The target was an SRPBCC domain-containing protein from Chitinophagaceae.

Target sequence: MDTLKFSIHIDAPRARVWESLWSDAGYRYWTAAFMEGSYAETDWQEGGPIRFLSPGGNGMYSTIETLTPNERMVFLHHGEVKGGIAQPPAPWAGARERYSLHDEGGGTRVQAELDANEELAGYFNSTFPKAMERLRDYAEGAVVAG

Starting minibinder: MTLEELVEKMREALDAAKDEEDFMDRLLALRKELRRENPDLSDREVRRMFARAVEIVADEEYDAGRNRGFSRGDMYSLFSQ

This is the structural model for those sequences.
């Protein structure tokens, strides 16, 4: 697997961008670029579990490897969830998804890094920038909370 | 099967699917069909064509505001086989 890298500047403080990324409403908004109705199920504890789910309760399960508020989030992916049930570890177990926030010119630079293979790269290179634009719109207050 | 034919079949699968799991089942079947109908392509070429079709359909769904079919988890699972 290779690591894909994405970044965007957002005219909002890191705390607002962090909330936009990981609150229930914010998460649903920016990840809708991948699939409408996407959500996360977790207690937001470093070292604890997280599930990234579609409306039907299918998705993926992971560990929150790093959680430093307003600075860094790292997910360590393990496998699929089917019908609410975690499946055995997938061939892609160990893939990481990383987010870093930095102060930049009175706003925030968001850097995202995803482990992916060649087939995934096309999809993520096309879609992840769209998700980041949605994140920016949400964080900058252009979007009504829904 | 050409890329254009694959994309059309993928659109049909998305429209016909009852839910996300049914859609993934239809996509896996379509990937097998793509392999069978392209015996002269390498496994890598088949994977690339399938990945390109997913990208096209996903892009169309985003542009239309529907975003019905391609969660991150599904993408990892679809392309890890």
């Amino acid at each position: 697997m290779d690591t894909l890298k994405f970044s965007i500047h957002i005219d909002a403080p890191r705390a607002r961008v962090w909330e936009s990324l990981w609150s229930d409403a914010g998460y649903r908004y920016w990840t809708a670029a991948f699939m409408e109705g996407s959500y996360a199920e977790t207690d937001w504890q470093e070292g604890g579990p997280i599930r990234f789910l579609s409306p039907g309760g299918n998705g993926m399960y992971s560990t929150i490897e790093t959680l430093t508020p307003n600075e860094r989030m790292v997910f360590l992916h393990h496998g699929e969830v089917k019908g609410g049930i975690a499946q055995p570890p997938a061939p892609w177990a160990g893939a990481r998804e990383r987010y870093s926030l930095h102060d930049e010119g009175g706003g925030t630079r968001v850097q995202a890094e995803l482990d992916a293979n060649e087939e995934l790269a096309g999809y993520f290179n096309s879609t992840f920038p769209k998700a980041m634009e949605r994140l920016r719109d949400y964080a900058e207050g252009a979007v009504v909370a829904g | 099967m050409t890329l254009e034919e694959l994309v059309e079949k993928m659109r049909e699968a998305l429209d016909a699917a009852k839910d996300e799991e049914d859609f993934m089942d239809r996509l896996l079947a379509l990937r097998k069909e793509l392999r069978r109908e392209n015996p002269d392509l390498s496994d890598r070429e088949v994977r690339r064509m399938f990945a390109r079709a997913v990208e096209i359909v996903a892009d169309e769904e985003y542009d239309a505001g529907r975003n019905r079919g391609f969660s991150r988890g599904d993408m990892y699972s679809l392309f890890s086989q």

All structures and binding effects were computed rather than measured, and may be mistaken.

For the F70P variant, predicted binding improved. Binder loop residue F70 had rested against target Y123. Proline gave up that packing but kept the backbone hydrogen bond to Y123, while binder E55 and M75 reached target Y123 and L120, respectively. Its rigid ring may have steadied the loop. This variant became the current lead.

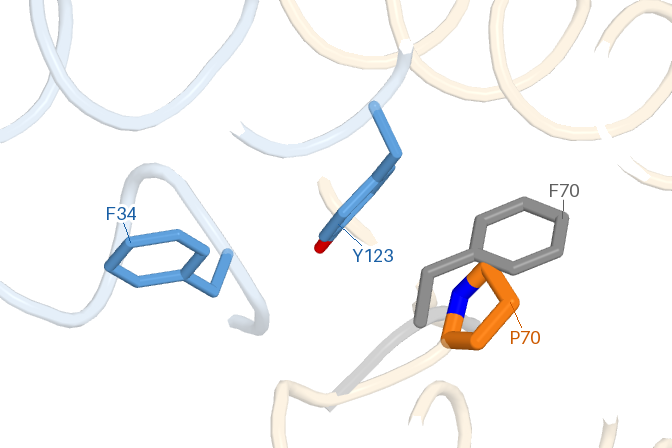
F70P near target F34 and Y123, with the old side chain gray, the new one orange and target residues blue. In every panel, a dashed line is a polar contact in that particular model; the text goes by what most predictions agree on, which may be fewer bonds.

When the binder took on A58G and P70M, its predicted engagement was severely impaired. Glycine lost alanine's contact with target Y123, although M70 kept the backbone bond to it. The packing recently gained by binder E55 and M75 also disappeared. Both changes could have added flexibility, and neither was kept.

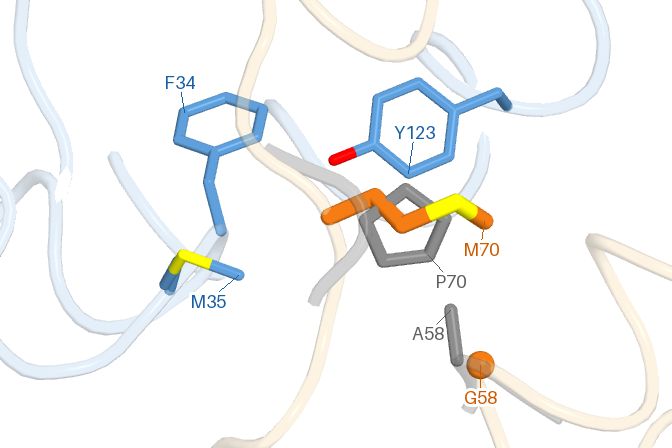
P70M and A58G with target F34, M35 and Y123.

The R48I and F79K variant, built from the current lead, was predicted to be a much weaker binder. Binder R48 had only grazed the target, whereas F79 had lain against target E119 and L120, its backbone bonded to N117. Neither replacement held a steady contact. Putting a charge where an aromatic ring had covered a leucine seemed the likelier cause.

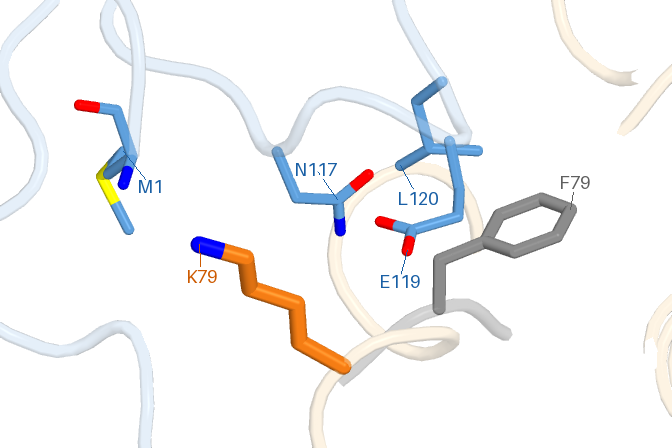
F79K with target M1, N117, E119 and L120.

With V54K and N67S, the binder was expected to bind far more weakly than the current lead. Binder V54 had made no steady contact, while N67 had touched target M35 and hydrogen-bonded to the backbones of A32 and E36. The variant could not be placed reliably on the target, so its contacts offered no explanation.

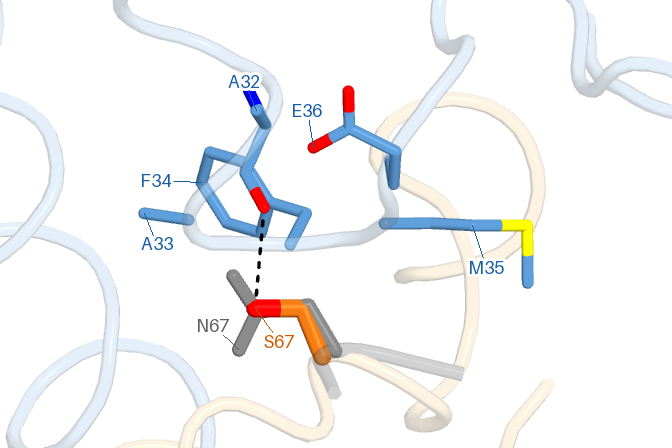
N67S beside target A32 through E36.

The predicted interface for D59H and S71V was far worse than that of the current lead. Binder D59 had formed a hydrogen bond to target S126 and a salt bridge to K130, but histidine merely leaned on S126. Valine still touched target M35, as serine had, yet nearby binder N67 let go of target A32, M35 and E36. Either the lost polar pairing or the disturbed loop could have been responsible.

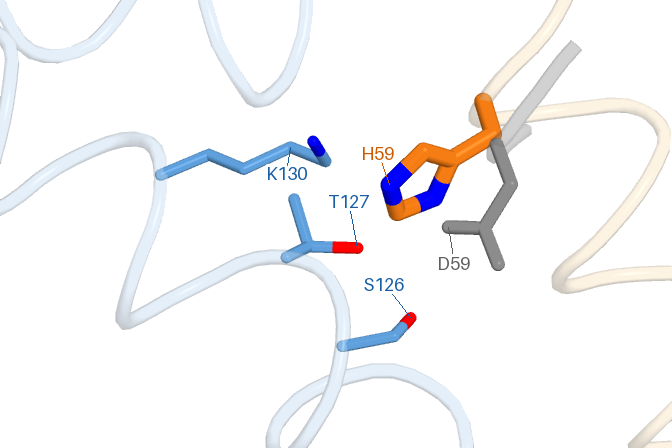
D59H with target S126, T127 and K130.

According to the prediction, E20Q, N67G, R72I and Q81H made the binder better at holding the target. I72 lost arginine's hydrogen bond to target Y27 and salt bridge to E97 but stayed against F34 and F124, aromatic neighbors that suit a hydrophobic side chain. Binder G67 kept the backbone pairing with target E36, and binder G69 gained one with target F34. On the binder, Q20 retained target M35 but lost the bond to target S54, while position 81 remained free. No single change could be credited, and all four entered the current lead.

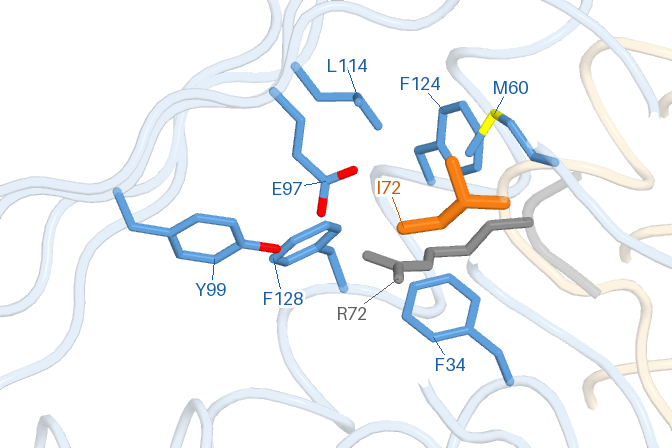
R72I among target F34, M60, E97, L114 and F124.

For the V54I and S71T variant, modelled binding improved. Binder I54, in the third helix, reached target Y123, which valine had not steadily touched. T71 settled against target M35, which serine had only brushed. Each change added one carbon, plausibly filling a small gap, and both were carried forward.

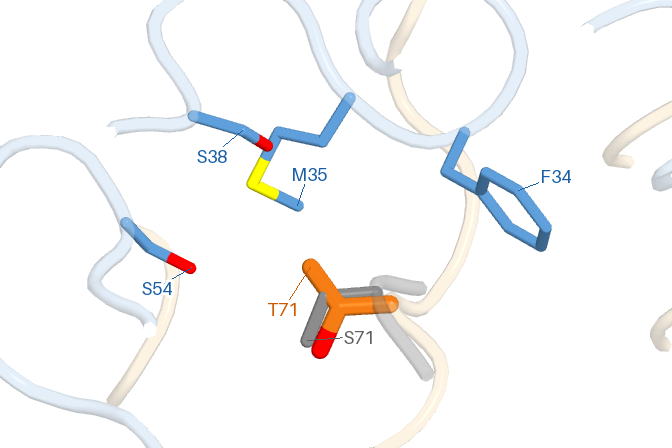
S71T with target F34, M35, S38 and S54.

When the binder took on V46I, its predicted engagement was essentially preserved. Neither side chain made steady contact with the target. Binder A51 slipped off target E119 at no evident cost, and the current lead stayed as it was.

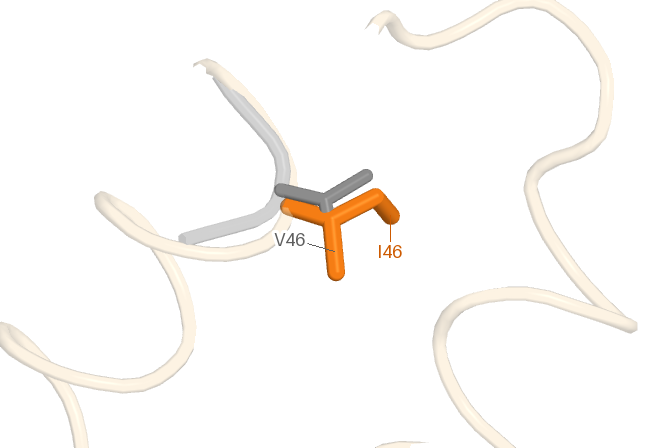
V46I, with no target residue close enough to draw.

Built from the current lead, the R47H, R68N, G69I and M75V variant was computed to be a far weaker binder. H47 still touched target E119 but lost arginine's salt bridge, and position 68 remained marginal. I69 kept the backbone bond to target F34 and added packing there, while V75 retained methionine's partners. However, binder I72 lost target F34, and binder A58 lost target Y123. A branched residue in place of the loop glycine may have displaced these neighbors, though the changes were not separated.

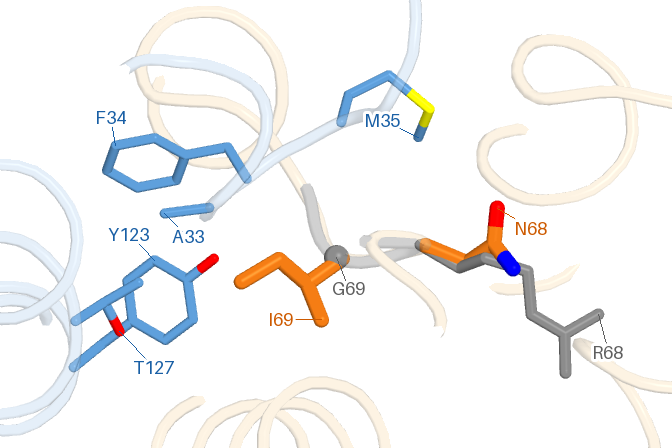
G69I and R68N with target A33, F34, M35 and Y123.

With R47Y, R48D, I72L and Y76W, the binder was predicted to bind more weakly than the current lead. Replacing the arginines removed salt bridges to target E119 and E118, and aspartate brought negative charge toward that acidic pair. L72 traded target F34 for M60 and H77. W76 left those two residues, lost tyrosine's hydrogen bond to the target D115 backbone and reached target M1, A116 and N117. The rearranged packing apparently did not repay the lost polar bonds.

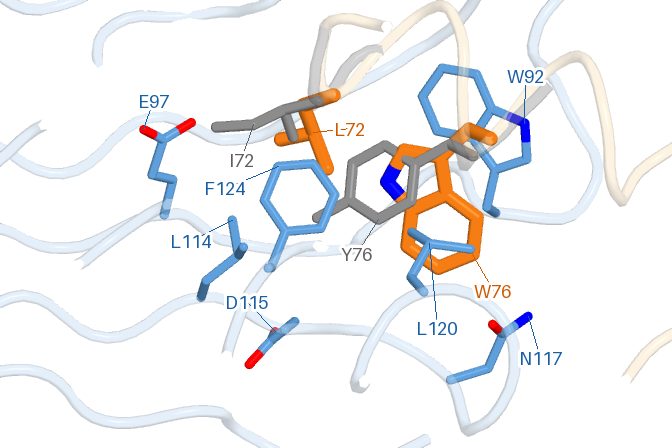
Y76W and I72L with target W92, L114, D115, N117, L120 and F124.

The modelled interface for V7I and E21Q was about equal to that of the current lead. Binder position 7, in the first helix, stayed clear of the target. Q21 hydrogen-bonded to target N58, which glutamate had scarcely reached, but this brought no clear benefit and the pair was not adopted.

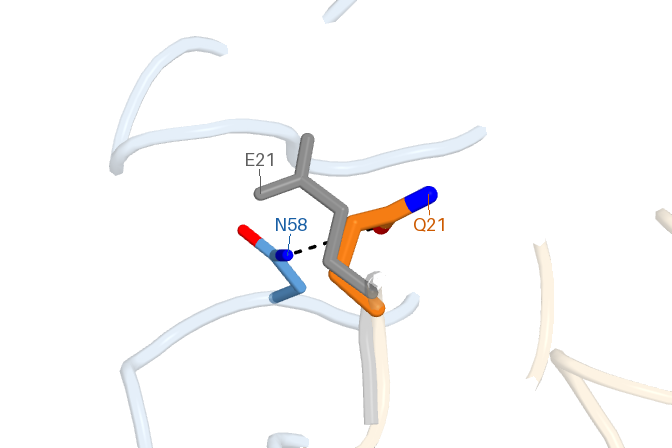
E21Q and target N58.

According to the prediction, V7I alone made the binder no better or worse at holding the target. This fitted a position where neither valine nor isoleucine had a steady target partner, and the current lead kept valine.

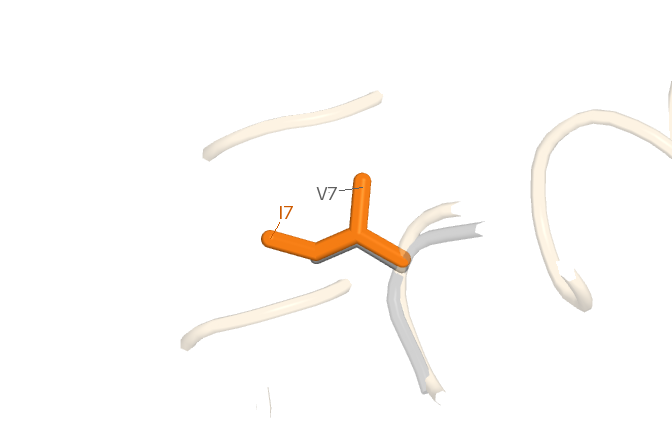
V7I, with no target residue near enough to show.

For the variant with E21Q alone, predicted binding remained roughly unchanged. The hydrogen bond to target N58 appeared again, and binder Q20 came to rest on target S54. Such polar contacts compete with water, which might explain the negligible return. The current lead was retained.

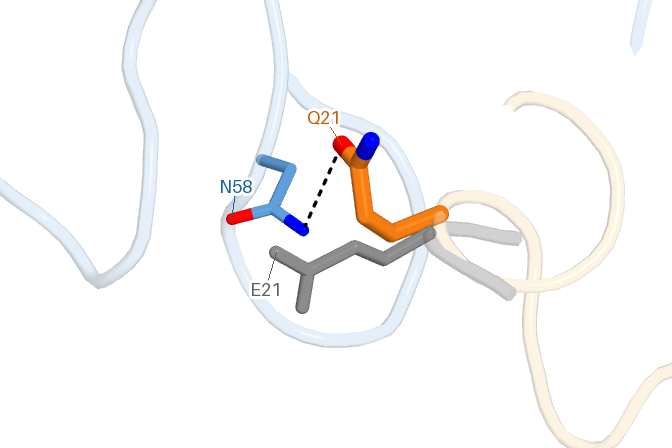
E21Q beside target N58.

When the binder took on F50L, its engagement was expected to be preserved. Neither residue at this third-helix position held on to the target. Binder Y76 picked up target M1 while binder A51 lost target E119, and the change was set aside.

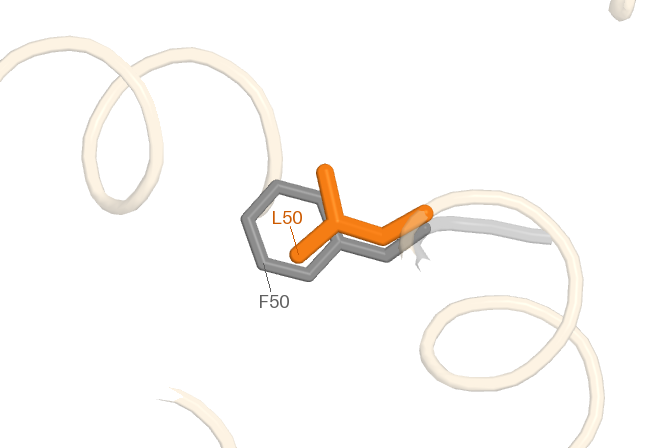
F50L, with no target residue within drawing distance.

The L14F and E21Q variant, built from the current lead, was predicted to be the stronger binder. Position 14 had no steady target contact before or after. Binder Q20 and Q21 both hydrogen-bonded to target N58, Q20 moved from target M35 to S54, and binder F23 took up M35. Since E21Q alone had been neutral, L14F appeared to matter, alone or together with it, perhaps by repacking the binder and repositioning its second helix. Both changes entered the current lead.

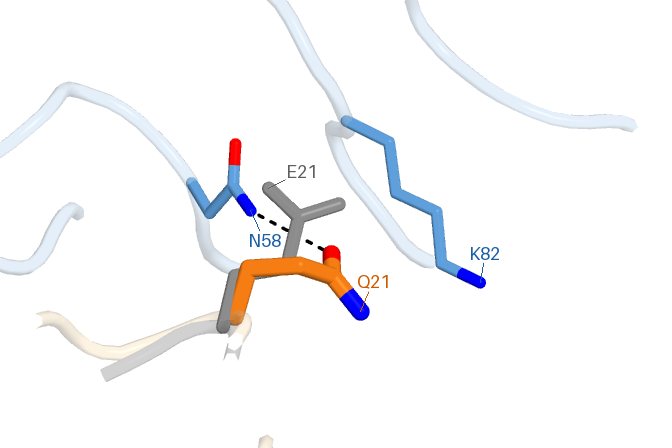
E21Q with target N58 and K82.

With A58V and D74M, the binder was computed to bind more weakly than the current lead. V58 touched target Y123 as alanine had, and M74 turned a glancing contact with target M35 into packing. Binder G67, however, lost a backbone hydrogen bond to target E36. Extra bulk at either site may have nudged the loop.

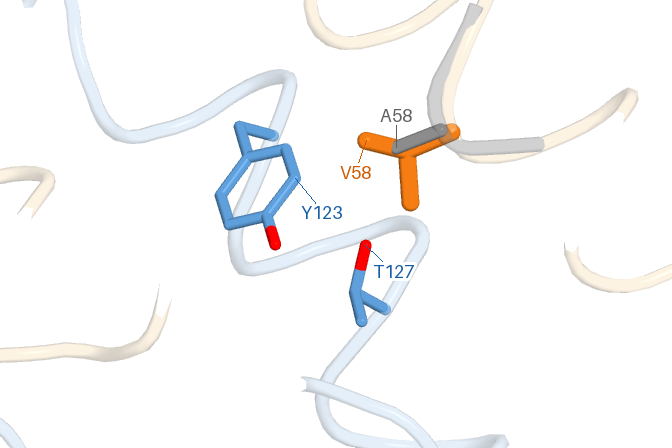
A58V with target Y123 and T127.

The predicted interface for D59S and S80F roughly matched that of the current lead. S59 replaced aspartate's salt bridge to target K130 with a hydrogen bond and lost the bond to target S126. F80 left serine's partner, target P91, for a broad patch including W92, A95 and L120. A gain and a loss may have cancelled, but neither change was tested alone, and neither was kept.

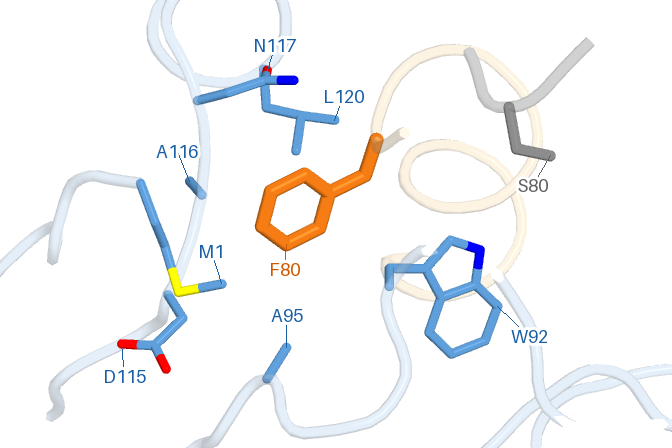
S80F, with the old binder laid onto the new pose, among target M1, W92, A95, D115 and L120.

According to the prediction, G69Q, T71I, G73M and F79N made the binder much worse at holding the target. Binder G69 had paired with the target F34 backbone, while binder T71, G73 and F79 had lain by target M35, M60 and L120, respectively. No trustworthy bound arrangement emerged, so crowding at the glycines and loss of the aromatic ring remained only possible causes.

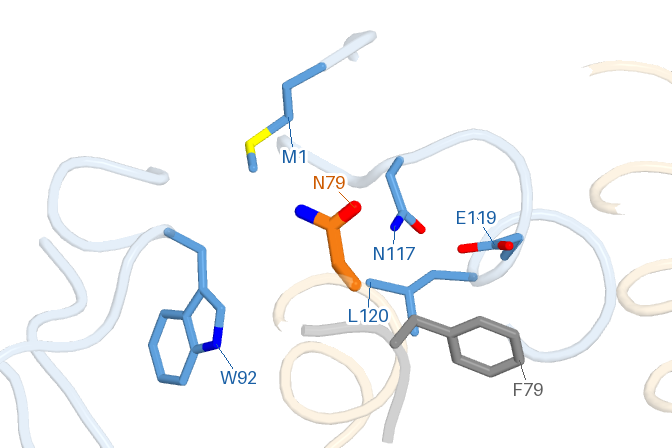
F79N with target M1, W92, N117, E119 and L120.

For the T71Y and G73F variant, predicted binding deteriorated sharply. Y71 extended beyond threonine's contact with target M35 to reach T31, F34 and S38 and hydrogen-bond to Y27. F73 pressed on target N58, G59 and M60, where glycine had hardly made contact. Meanwhile binder F23 lost target M35, binder I72 lost target L114, and binder G67 lost a bond to target E36. The large rings probably made their contacts at the expense of the existing fit.

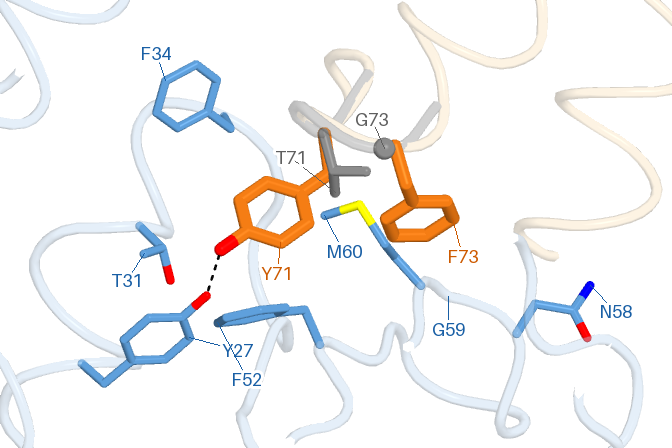
T71Y and G73F with target Y27, T31, F34, N58, G59 and M60.

The best design overall carried L14F, E20Q, E21Q, V54I, N67G, F70P, S71T, R72I and Q81H. It was predicted to bind far better than the starting minibinder, with a confidently modelled interface.

Final sequence: MTLEELVEKMREAFDAAKDQQDFMDRLLALRKELRRENPDLSDREVRRMFARAIEIVADEEYDAGRGRGPTIGDMYSLFSH

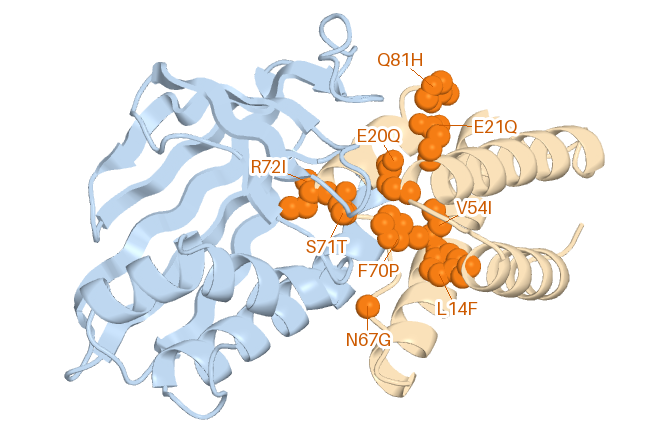
The final complex, with the target pale blue, the binder pale orange and side chains that differ from the start as orange spheres.

Overall, the predictions favored a hydrophobic face on the binder's fourth helix, with I72, M75, Y76 and F79 covering target F34, W92, L120, Y123 and F124, and Y76 also bonding to the target D115 backbone. Target Y123 was best surrounded by modest nonpolar side chains, namely binder I54, A58 and P70. The favored binder loop had glycines at 67 and 69 pairing with the backbones of target E36 and F34, and a small threonine at 71 against target M35. Around this center, binder R44, R47 and D59 met opposite charges on target E118, E119 and K130. Binder glutamines at 20 and 21 reached target N58, possibly with indirect help from binder F14.

The predictions disfavored variants that put bulk at binder positions 69, 71 or 73, replaced A58 or R47, or made position 79 polar, although each of these changes came with others. They favored small refinements that preserved the loop's backbone pairing over large side chains that added contacts while displacing existing ones.